The surface this binder covers lies on two helical stretches of the target and the loop joining them. It mixes exposed nonpolar side chains with many charged ones, mostly positive. The target is a YlqD protein from bacteria, and the binder is a minibinder of 79 residues. Every structure and every effect on binding described here is computed; nothing has been measured.

Target sequence: MILCKKRERDIGLSLFLHPKRGASLKIIKKVPVKVVLTEKEREAQIKKWETRESDLEREVEQFHFERKKMEKKHGSLPSNIDDRLNKEIRKRKAEIEGIHYHMEQIQLLPEFYELTIDEVESVVEVLEGMKWQTVKEREIVIEDGHVKRVRDE

Starting binder sequence: SAEEFAKMSREELLEIIKEISPELGEKLSGFSKEELLDIMEDAMLFIWLYRASAKDDEDPETEEEVMEEFEEFITELLQ

Co-folded model of the target and the binder:
């Protein structure tokens, strides 16, 4: 009986000195980065895409130039190099088409629309009892170059 | 760079090629400096294309695969 009481007190003291750790799991959460589409931001996004298109057009011209240069030098191209040149040209032309689509869509979006422009990774500690929406609803919203909101609350 | 290669001796150029591919080094051992510089120009084009292809590539080629393509490229040009 005395030994049982010692054990109960010792168990209670152990719990007090070593508080129970909450069960937790760290996950990597992909967090969307959005910009508020003010008219100034709309113009900046369009200009950004136009600059990218111009860069892609120059790259395509460079690939055509290098093809012609090698054909003149050697009379023909090795088939694996020809295939690689064609692949790289097609990739850039497809991206240019995608850019035209994006710019058309950006022009149609309403003012103050929250446009997703990027994605970052965050380490989130998930604890027992935590609201799942708190984990799920993470986002970063930028307005006029400043972080406006970090969560969708 | 092409300018740096132009300053090198024939033997220095050949040594670079041997470090990249001993097999090509043997095939090119009799080439003049001018011929070796011509090959280096083609090699720089290949490297440029490889880097362009590897950019944003989700499934990049292994070093061994790239080297095999390089050797095939140069060998075909020597025919």

On the target, F63, M70, I81 and L85 offer nonpolar surface, with P78 in the loop. Around them sit positive K69, K73, R84 and R92, and negative E59, E66 and E88. The binder meets this surface mainly with its helix 4 and helix 5. In the starting design, binder residues L45, F46, W48, L49 and F73 cover nonpolar ground, while D38, E41, D42, E61 and E69 pair with positive target residues. Each variant below changes the working design, which is the best design so far. Before reading each answer, try to predict it.

### E41R and E61H

Q: On the binder's helix 4, E41 forms salt bridges with the target's K69 and K73. In a binder loop, E61 forms one with the target's R84. What happens when E41R and E61H are made together?

A: The variant ranks far lower, and the working design stays as it is. The model settles on no reliable placement for the altered binder, so no new contacts can be read. A likely reason is charge: R41 would bring a positive side chain to two lysines. The share of each mutation is unknown.

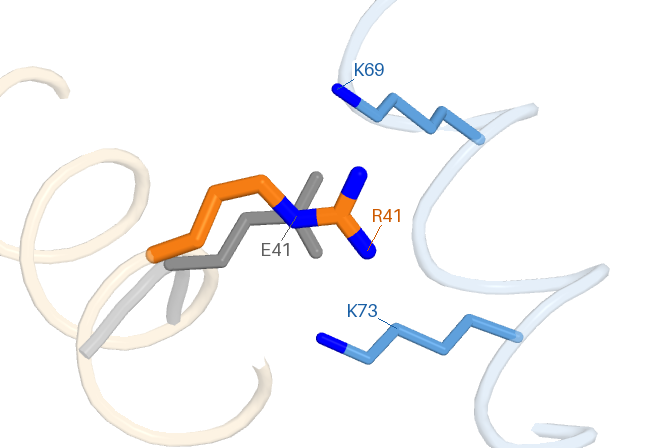
Close-up of E41R laid onto the earlier design's pose, with the old side chain in gray, the new one in orange and the target's K69 and K73 in blue. Each close-up shows one of several predicted models, with close polar atoms joined by dashes; only those that persist from model to model count as bonds in the text.

### L49Y and K55Q

Q: L49, on helix 4, lies against the target's F63, I81 and L85. K55, further along the same helix, sits near the target's R52, a like charge. How does the pair L49Y and K55Q fare?

A: It scores far below the working design, which is kept. Again the prediction gives no trustworthy pose. K55Q removes a repulsion, so the trouble may lie more with L49Y, which puts a bulkier, partly polar side chain at a nonpolar contact. That remains an inference, since the two are not tested apart.

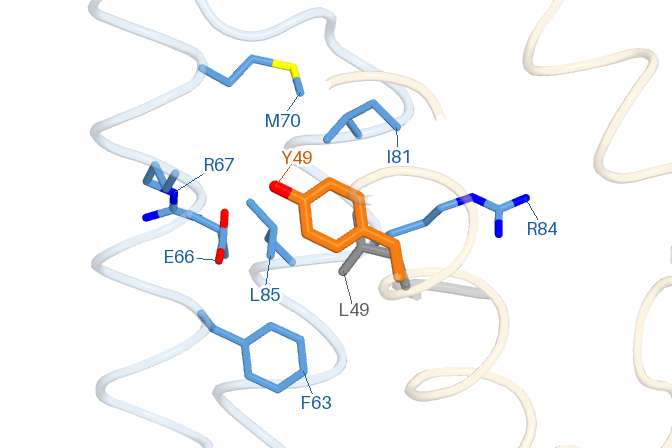
Close-up of L49Y beside the target's F63, I81, R84 and L85.

### E41D, L49F and E69R

Q: E41 still pairs with the target's K69 and K73, and L49 still covers F63, I81 and L85. E69, on helix 5, forms a salt bridge with the target's R84. What do E41D, L49F and E69R do together?

A: By the score the variant is far inferior, and none of its mutations is carried forward. The binder's position is too uncertain to list contacts. E69R places positive charge where the target already has R84, which may contribute, but the three changes cannot be separated.

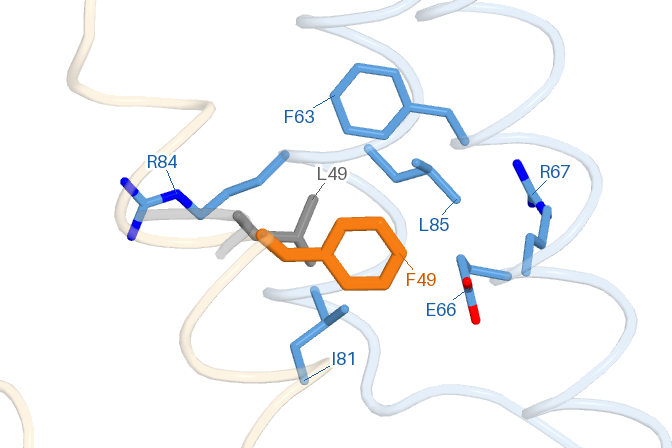
Close-up of L49F beside the target's F63, I81, R84 and L85.

### E72L, F73Y and L77T

Q: All three residues sit on helix 5. E72 makes only a passing contact with the target's N80, F73 covers M70, P78 and I81, and L77 touches H74 and P78. What follows from E72L, F73Y and L77T?

A: The working design stands, because this variant ranks far below it. No dependable pose emerges. F73Y and L77T both add polarity where the binder had purely nonpolar side chains, which may weaken the predicted fit. E72L does the opposite, and its own effect is unknown.

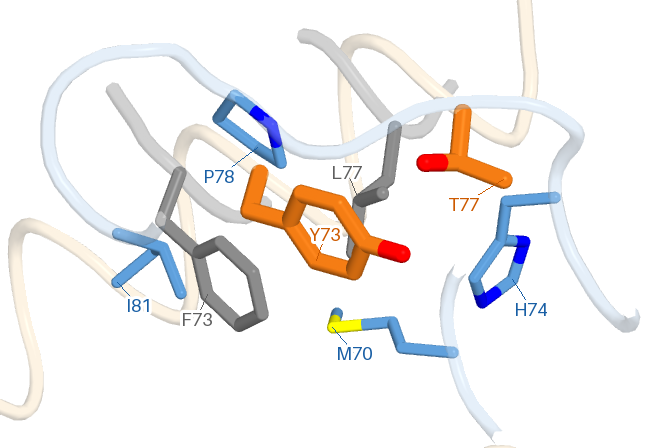
Close-up of F73Y and L77T beside the target's M70, H74, P78 and I81.

### L49Q and F73W

Q: L49 faces the target's F63, I81 and L85 from helix 4, while F73 reaches M70, P78 and I81 from helix 5. Can L49Q and F73W replace them?

A: Scoring puts the pair far below the working design, which is unchanged. The new contacts cannot be read, as the model is unsure where the binder sits. Q49 is polar and would face nonpolar residues, a plausible cost. W73 stays aromatic but is larger, and its part in the result is not isolated.

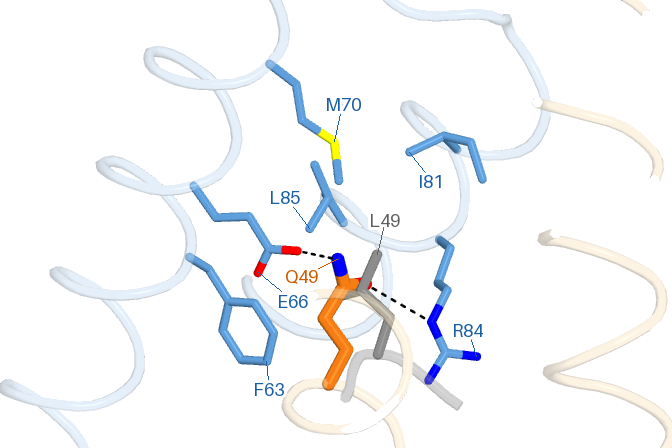
Close-up of L49Q beside the target's F63, M70, I81 and L85.

### F46Y, E69D and L77A

Q: F46, on helix 4, rests against the target's I81. On helix 5, E69 pairs with R84, and L77 touches H74 and P78. What changes with F46Y, E69D and L77A?

A: The variant is far inferior by the score, so the working design holds. This time there is a pose to read. Y46 keeps its contact with I81, but D69 loses R84 and only brushes N80, and A77 has no lasting target contact. Nearby, F73 gives up I81 and gains H74, S53 loses its hydrogen bond to E88, and K55 moves away from R52. The shorter side chains at 69 and 77 probably reach less of the target, though the blame is shared.

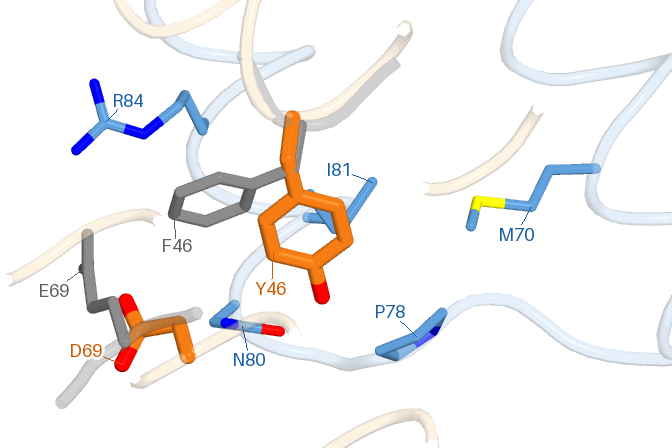
Close-up of F46Y and E69D beside the target's P78, N80, I81 and R84.

### L45F and L77I

Q: L45, on helix 4, lies against the target's E66 and M70. L77, on helix 5, touches H74 and P78. What is the effect of L45F with L77I?

A: This variant ranks higher and becomes the working design, so F45 and I77 are carried forward. F45 keeps E66 and M70 and adds I81 and L85, while I77 keeps H74 but not P78. There are losses too: L49 no longer touches I81, though it now meets R84 as well as L85, and S53 keeps its hydrogen bond to E88 but not the one to R84. K55 also leaves the neighborhood of R52. The larger nonpolar ring at 45 likely helps by covering more of the target's nonpolar surface. How much I77 adds is not isolated.

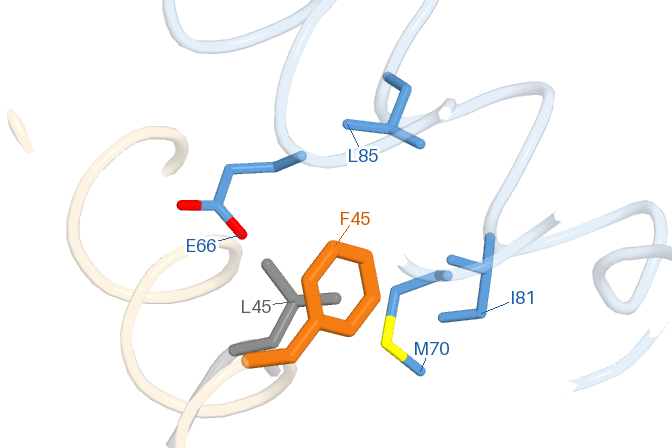
Close-up of L45F beside the target's E66, M70, I81 and L85.

### W48Q and S53K

Q: W48 and S53 both sit on helix 4. W48 covers the target's Q62, F63 and E66, and S53 forms a hydrogen bond with E88. What do W48Q and S53K do?

A: They take the score far below that of the working design, which remains in place. Q48 keeps only slight contact with Q62 and E66 and loses F63. K53 lies against R84, a like charge. Some contacts are gained, as E41 touches K69 and Y50 both touches and hydrogen-bonds R84, yet they do not rescue the ranking. Losing the broad aromatic side chain at 48 is a likely cost, as is the new repulsion at 53.

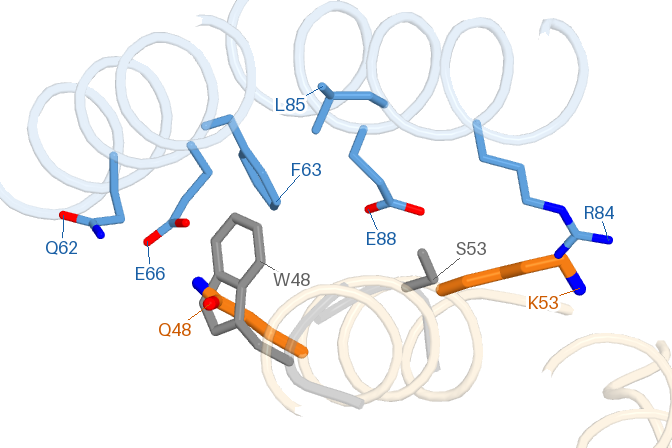
Close-up of W48Q and S53K beside the target's Q62, F63, E66, R84 and E88.

### E41I and L49F

Q: E41 pairs with the target's K69 and K73. In the present working design L49 touches R84 and L85. What happens with E41I and L49F?

A: The variant ranks lower, though not by the widest margin, and the working design is kept. I41 only grazes K73, while F49 holds R84 and L85 and adds F63. Elsewhere S53 comes to rest against E88, and the binder's D56 nears the target's E95, a like charge. The lost charge pairing at 41 may outweigh the extra contact at 49, but the two mutations are not tested separately.

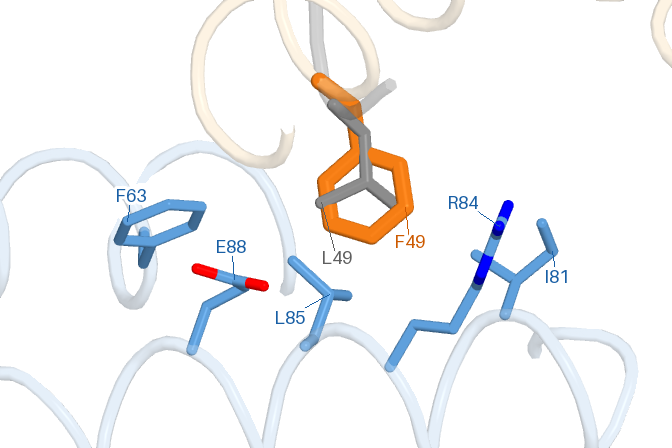
Close-up of L49F beside the target's F63, I81, R84, L85 and E88.

### L49I and E61R

Q: L49 touches the target's R84 and L85 from helix 4, and the loop residue E61 forms a salt bridge with R84. How do L49I and E61R compare?

A: The two designs score about level, and the working design is not replaced. I49 touches the same residues as L49, as might be expected of a nonpolar side chain of the same size. R61 lies against R84 despite the like charge, and D42 gains contact with M70. The contacts do not explain why losing the salt bridge at 61 shows no clear cost.

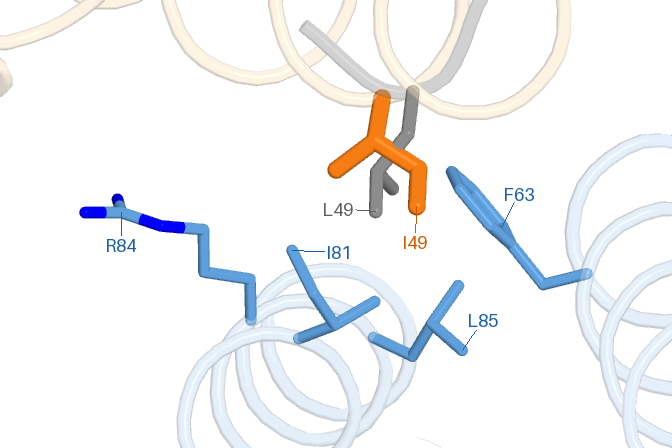
Close-up of L49I beside the target's F63, I81, R84 and L85.

### L49G, E69R and E76N

Q: L49 lies against R84 and L85, and E69 pairs with R84. E76, also on helix 5, has no lasting target contact in the working design. What do L49G, E69R and E76N produce?

A: A far lower rank, so nothing is carried forward. The predicted pose is too unsure to interpret. Glycine leaves no side chain at 49, and E69R swaps attraction to R84 for repulsion. Either may matter, and E76N cannot be judged from this variant.

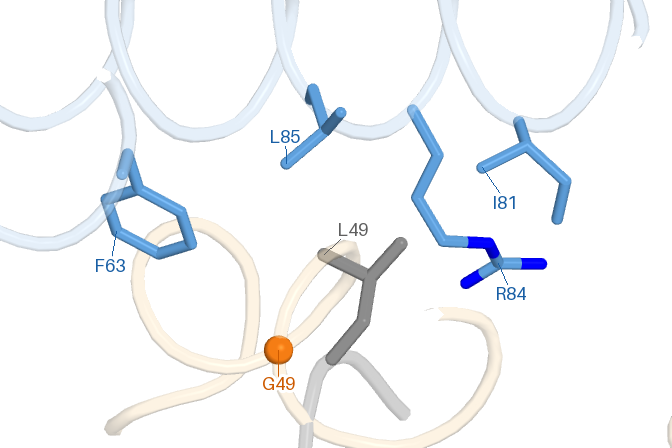
Close-up of L49G laid onto the earlier design's pose, beside the target's F63, I81, R84 and L85.

### D42I, K55E and E69I

Q: D42, on helix 4, forms a salt bridge with the target's K73 and a hydrogen bond with H74. K55 only skims E59, and E69 pairs with R84. What do D42I, K55E and E69I do?

A: They score below the working design, which stays. I42 rests against H74, E55 touches nothing steadily, and I69 lies against N80 and I81. E41 gains contact with K73 and E72 a hydrogen bond to N80, but the hydrogen bond from the backbone of D38 to K73 disappears. Perhaps the new nonpolar contacts do not repay the two lost salt bridges. No single mutation can be blamed.

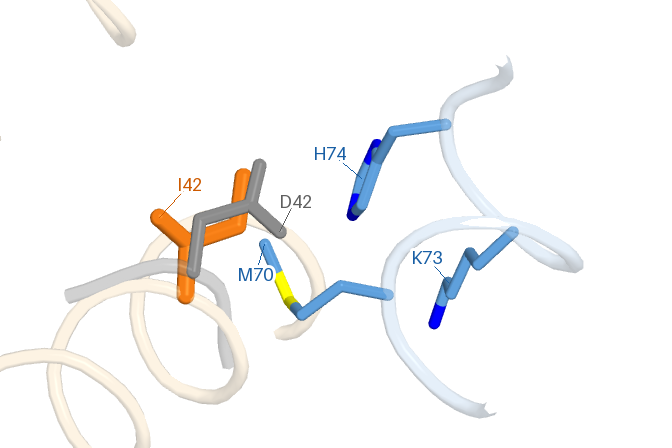
Close-up of D42I beside the target's M70, K73 and H74.

### F46M and S53Y

Q: F46 rests against I81, and S53 hydrogen-bonds E88, both from helix 4. What is the result of F46M and S53Y?

A: The working design is far superior by the score and remains. No firm placement is predicted for the variant. F46M trades an aromatic ring for a flexible chain, and S53Y puts a much larger side chain in a small one's place. Size at 53 is one possible reason, but the variant cannot say which change matters.

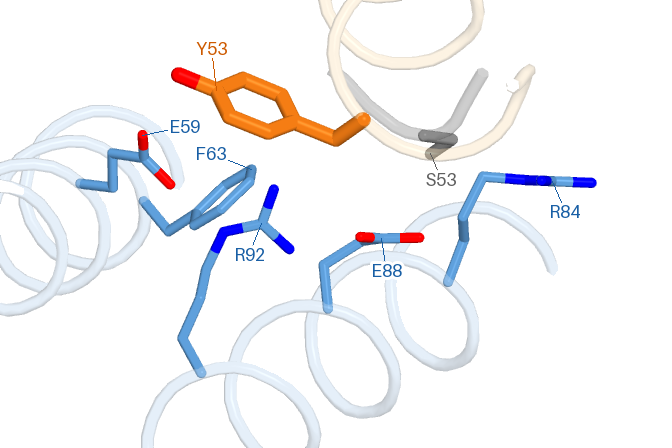
Close-up of S53Y beside the target's E59, F63, R84, E88 and R92.

### D42N and F45V

Q: D42 pairs with K73 and hydrogen-bonds H74. F45, also on helix 4, covers E66, M70, I81 and L85. What happens with D42N and F45V?

A: Far below the working design is where this variant scores, and F45 and D42 stay. The model offers no pose worth reading. V45 is nonpolar but much smaller than phenylalanine, so it probably covers less surface. N42 also gives up a negative charge, and the two effects remain tangled.

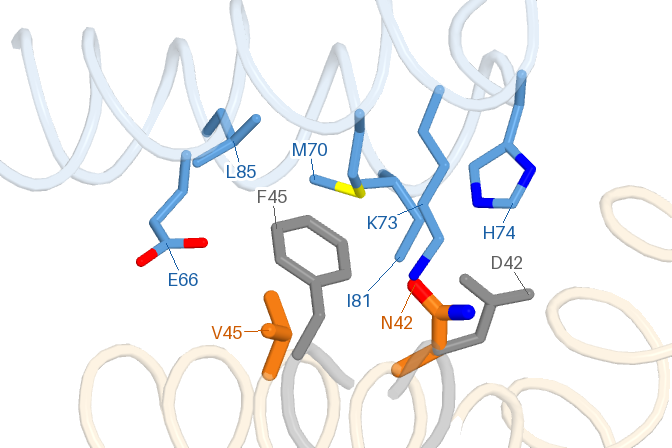
Close-up of F45V and D42N beside the target's E66, M70, K73, H74, I81 and L85.

### F45Q and I77H

Q: F45 covers E66, M70, I81 and L85, and I77, on helix 5, touches H74. Can F45Q and I77H take over?

A: Not by the score: the variant ranks far lower, and the working design is unchanged. Q45 hydrogen-bonds E66 and still touches M70, but it loses I81 and L85. H77 makes no lasting contact. Polar glutamine is probably a poor match for the nonpolar ground that phenylalanine covers, although I77H may share the cost.

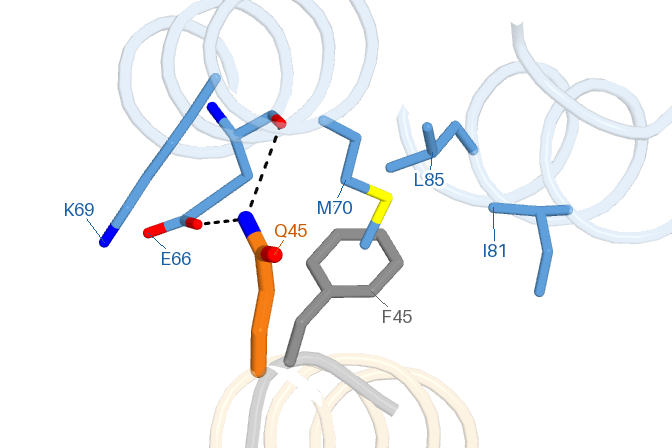
Close-up of F45Q beside the target's E66, M70, I81 and L85.

### F45Y and A52G

Q: F45 keeps its four contacts, E66, M70, I81 and L85. A52, a small helix 4 residue, touches the target's F63. What do F45Y and A52G do?

A: The score falls far below that of the working design, which is retained. Contacts are unreadable, for want of a reliable pose. Y45 adds a polar group to a ring in largely nonpolar surroundings, and glycine tends to loosen a helix. Both are plausible causes, and neither is isolated.

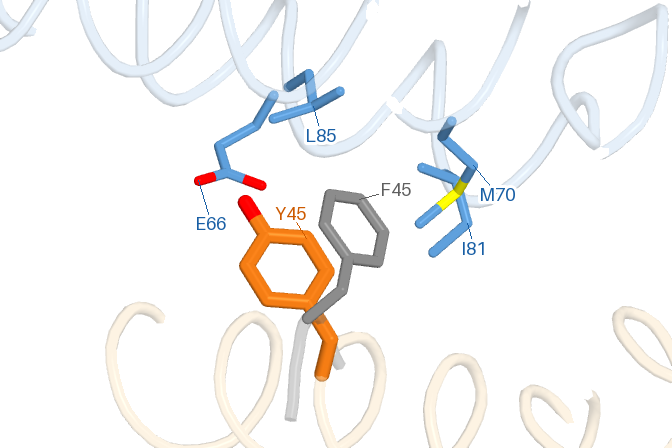
Close-up of F45Y beside the target's E66, M70, I81 and L85.

### L49A, F73I and I77V

Q: L49 touches R84 and L85, F73 covers M70, P78 and I81, and I77 touches H74. What if all three are trimmed, with L49A, F73I and I77V?

A: The trimmed variant is far inferior by the score, and the working design holds. Its pose is not predicted with confidence. All three new side chains are nonpolar but smaller, so a likely reason is lost coverage rather than polarity. Which position matters most stays open.

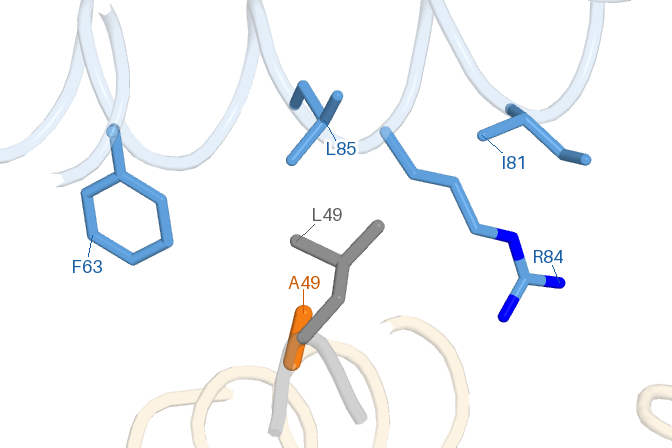
Close-up of L49A beside the target's F63, I81, R84 and L85.

### D42A, Y50M and E58D

Q: D42 pairs with K73 and hydrogen-bonds H74. Y50, on helix 4, and E58, in a loop, have no steady target contact. How do D42A, Y50M and E58D fare?

A: The variant ranks higher and becomes the working design, with all three mutations carried forward. A42 makes only light contact with M70 and H74, and the backbone hydrogen bond from D38 to K73 is lost. M50 now rests against R84, as does S53, while D58 still touches nothing steadily. The new contact at 50 may help, and D38 and E41 still pair with K73, which may soften the loss at 42. The gain belongs to the set, not to any one mutation.

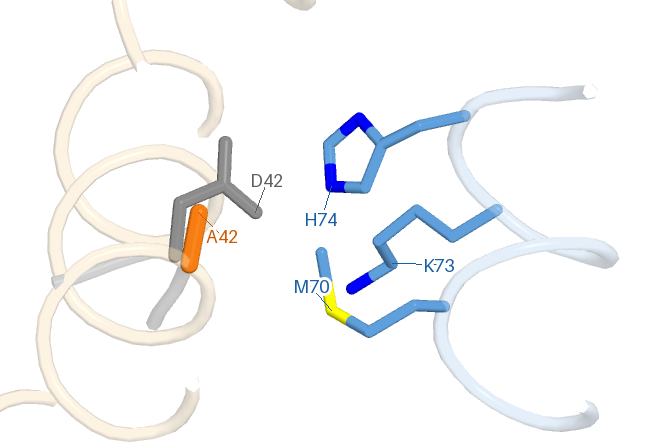
Close-up of D42A beside the target's M70, K73 and H74.

### The final design

The last working design is the overall best. It carries L45F, L77I, D42A, Y50M and E58D, and it ranks far higher than the starting design, with a confidently predicted interface.

Final binder sequence: SAEEFAKMSREELLEIIKEISPELGEKLSGFSKEELLDIMEAAMFFIWLMRASAKDDDDPETEEEVMEEFEEFITEILQ

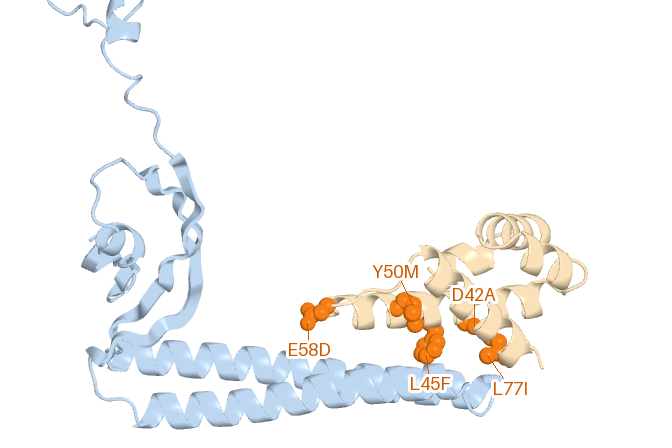
The whole final complex, with the target in pale blue, the binder in pale orange and the side chains that differ from the start as orange spheres.

### What this target wants from a binder

The predictions favor a nonpolar core on the binder, ringed by negative charge. At position 45 they favor phenylalanine, which spans the target's M70, I81 and L85. Leucine there covers less, and valine, glutamine and tyrosine all appear in variants that rank far lower, each alongside another mutation. At 49, leucine serves well and isoleucine scores level with it. Larger, smaller or polar replacements all come in lower-ranking variants, though never alone.

Phenylalanine is also the safer choice at 46 and 73, and tryptophan at 48, since every variant that changes them ranks far lower. At 77, isoleucine belongs to a higher-ranking pair, while threonine, alanine, histidine and valine all sit in variants that fall far behind. Small residues at 52 and 53 are worth keeping, with the same caution about shared blame.

For charge, the predictions favor glutamate at 41, facing the target's K69 and K73, and at 69, facing R84. Every variant that changes either one ranks lower, always in company. D38 also pairs with K73 and is never tested. Negative charge matters less clearly elsewhere: arginine at 61 comes in a variant that scores level, and alanine at 42 in one that ranks higher, although isoleucine and asparagine at 42 appear in variants that do not.

What to avoid, then, is polar or undersized side chains over the target's nonpolar patch, and positive charge at 41 or 69. Position 50 can take a nonpolar methionine against R84. Because most mutations are tested in groups, single changes at these positions would be the most useful next test.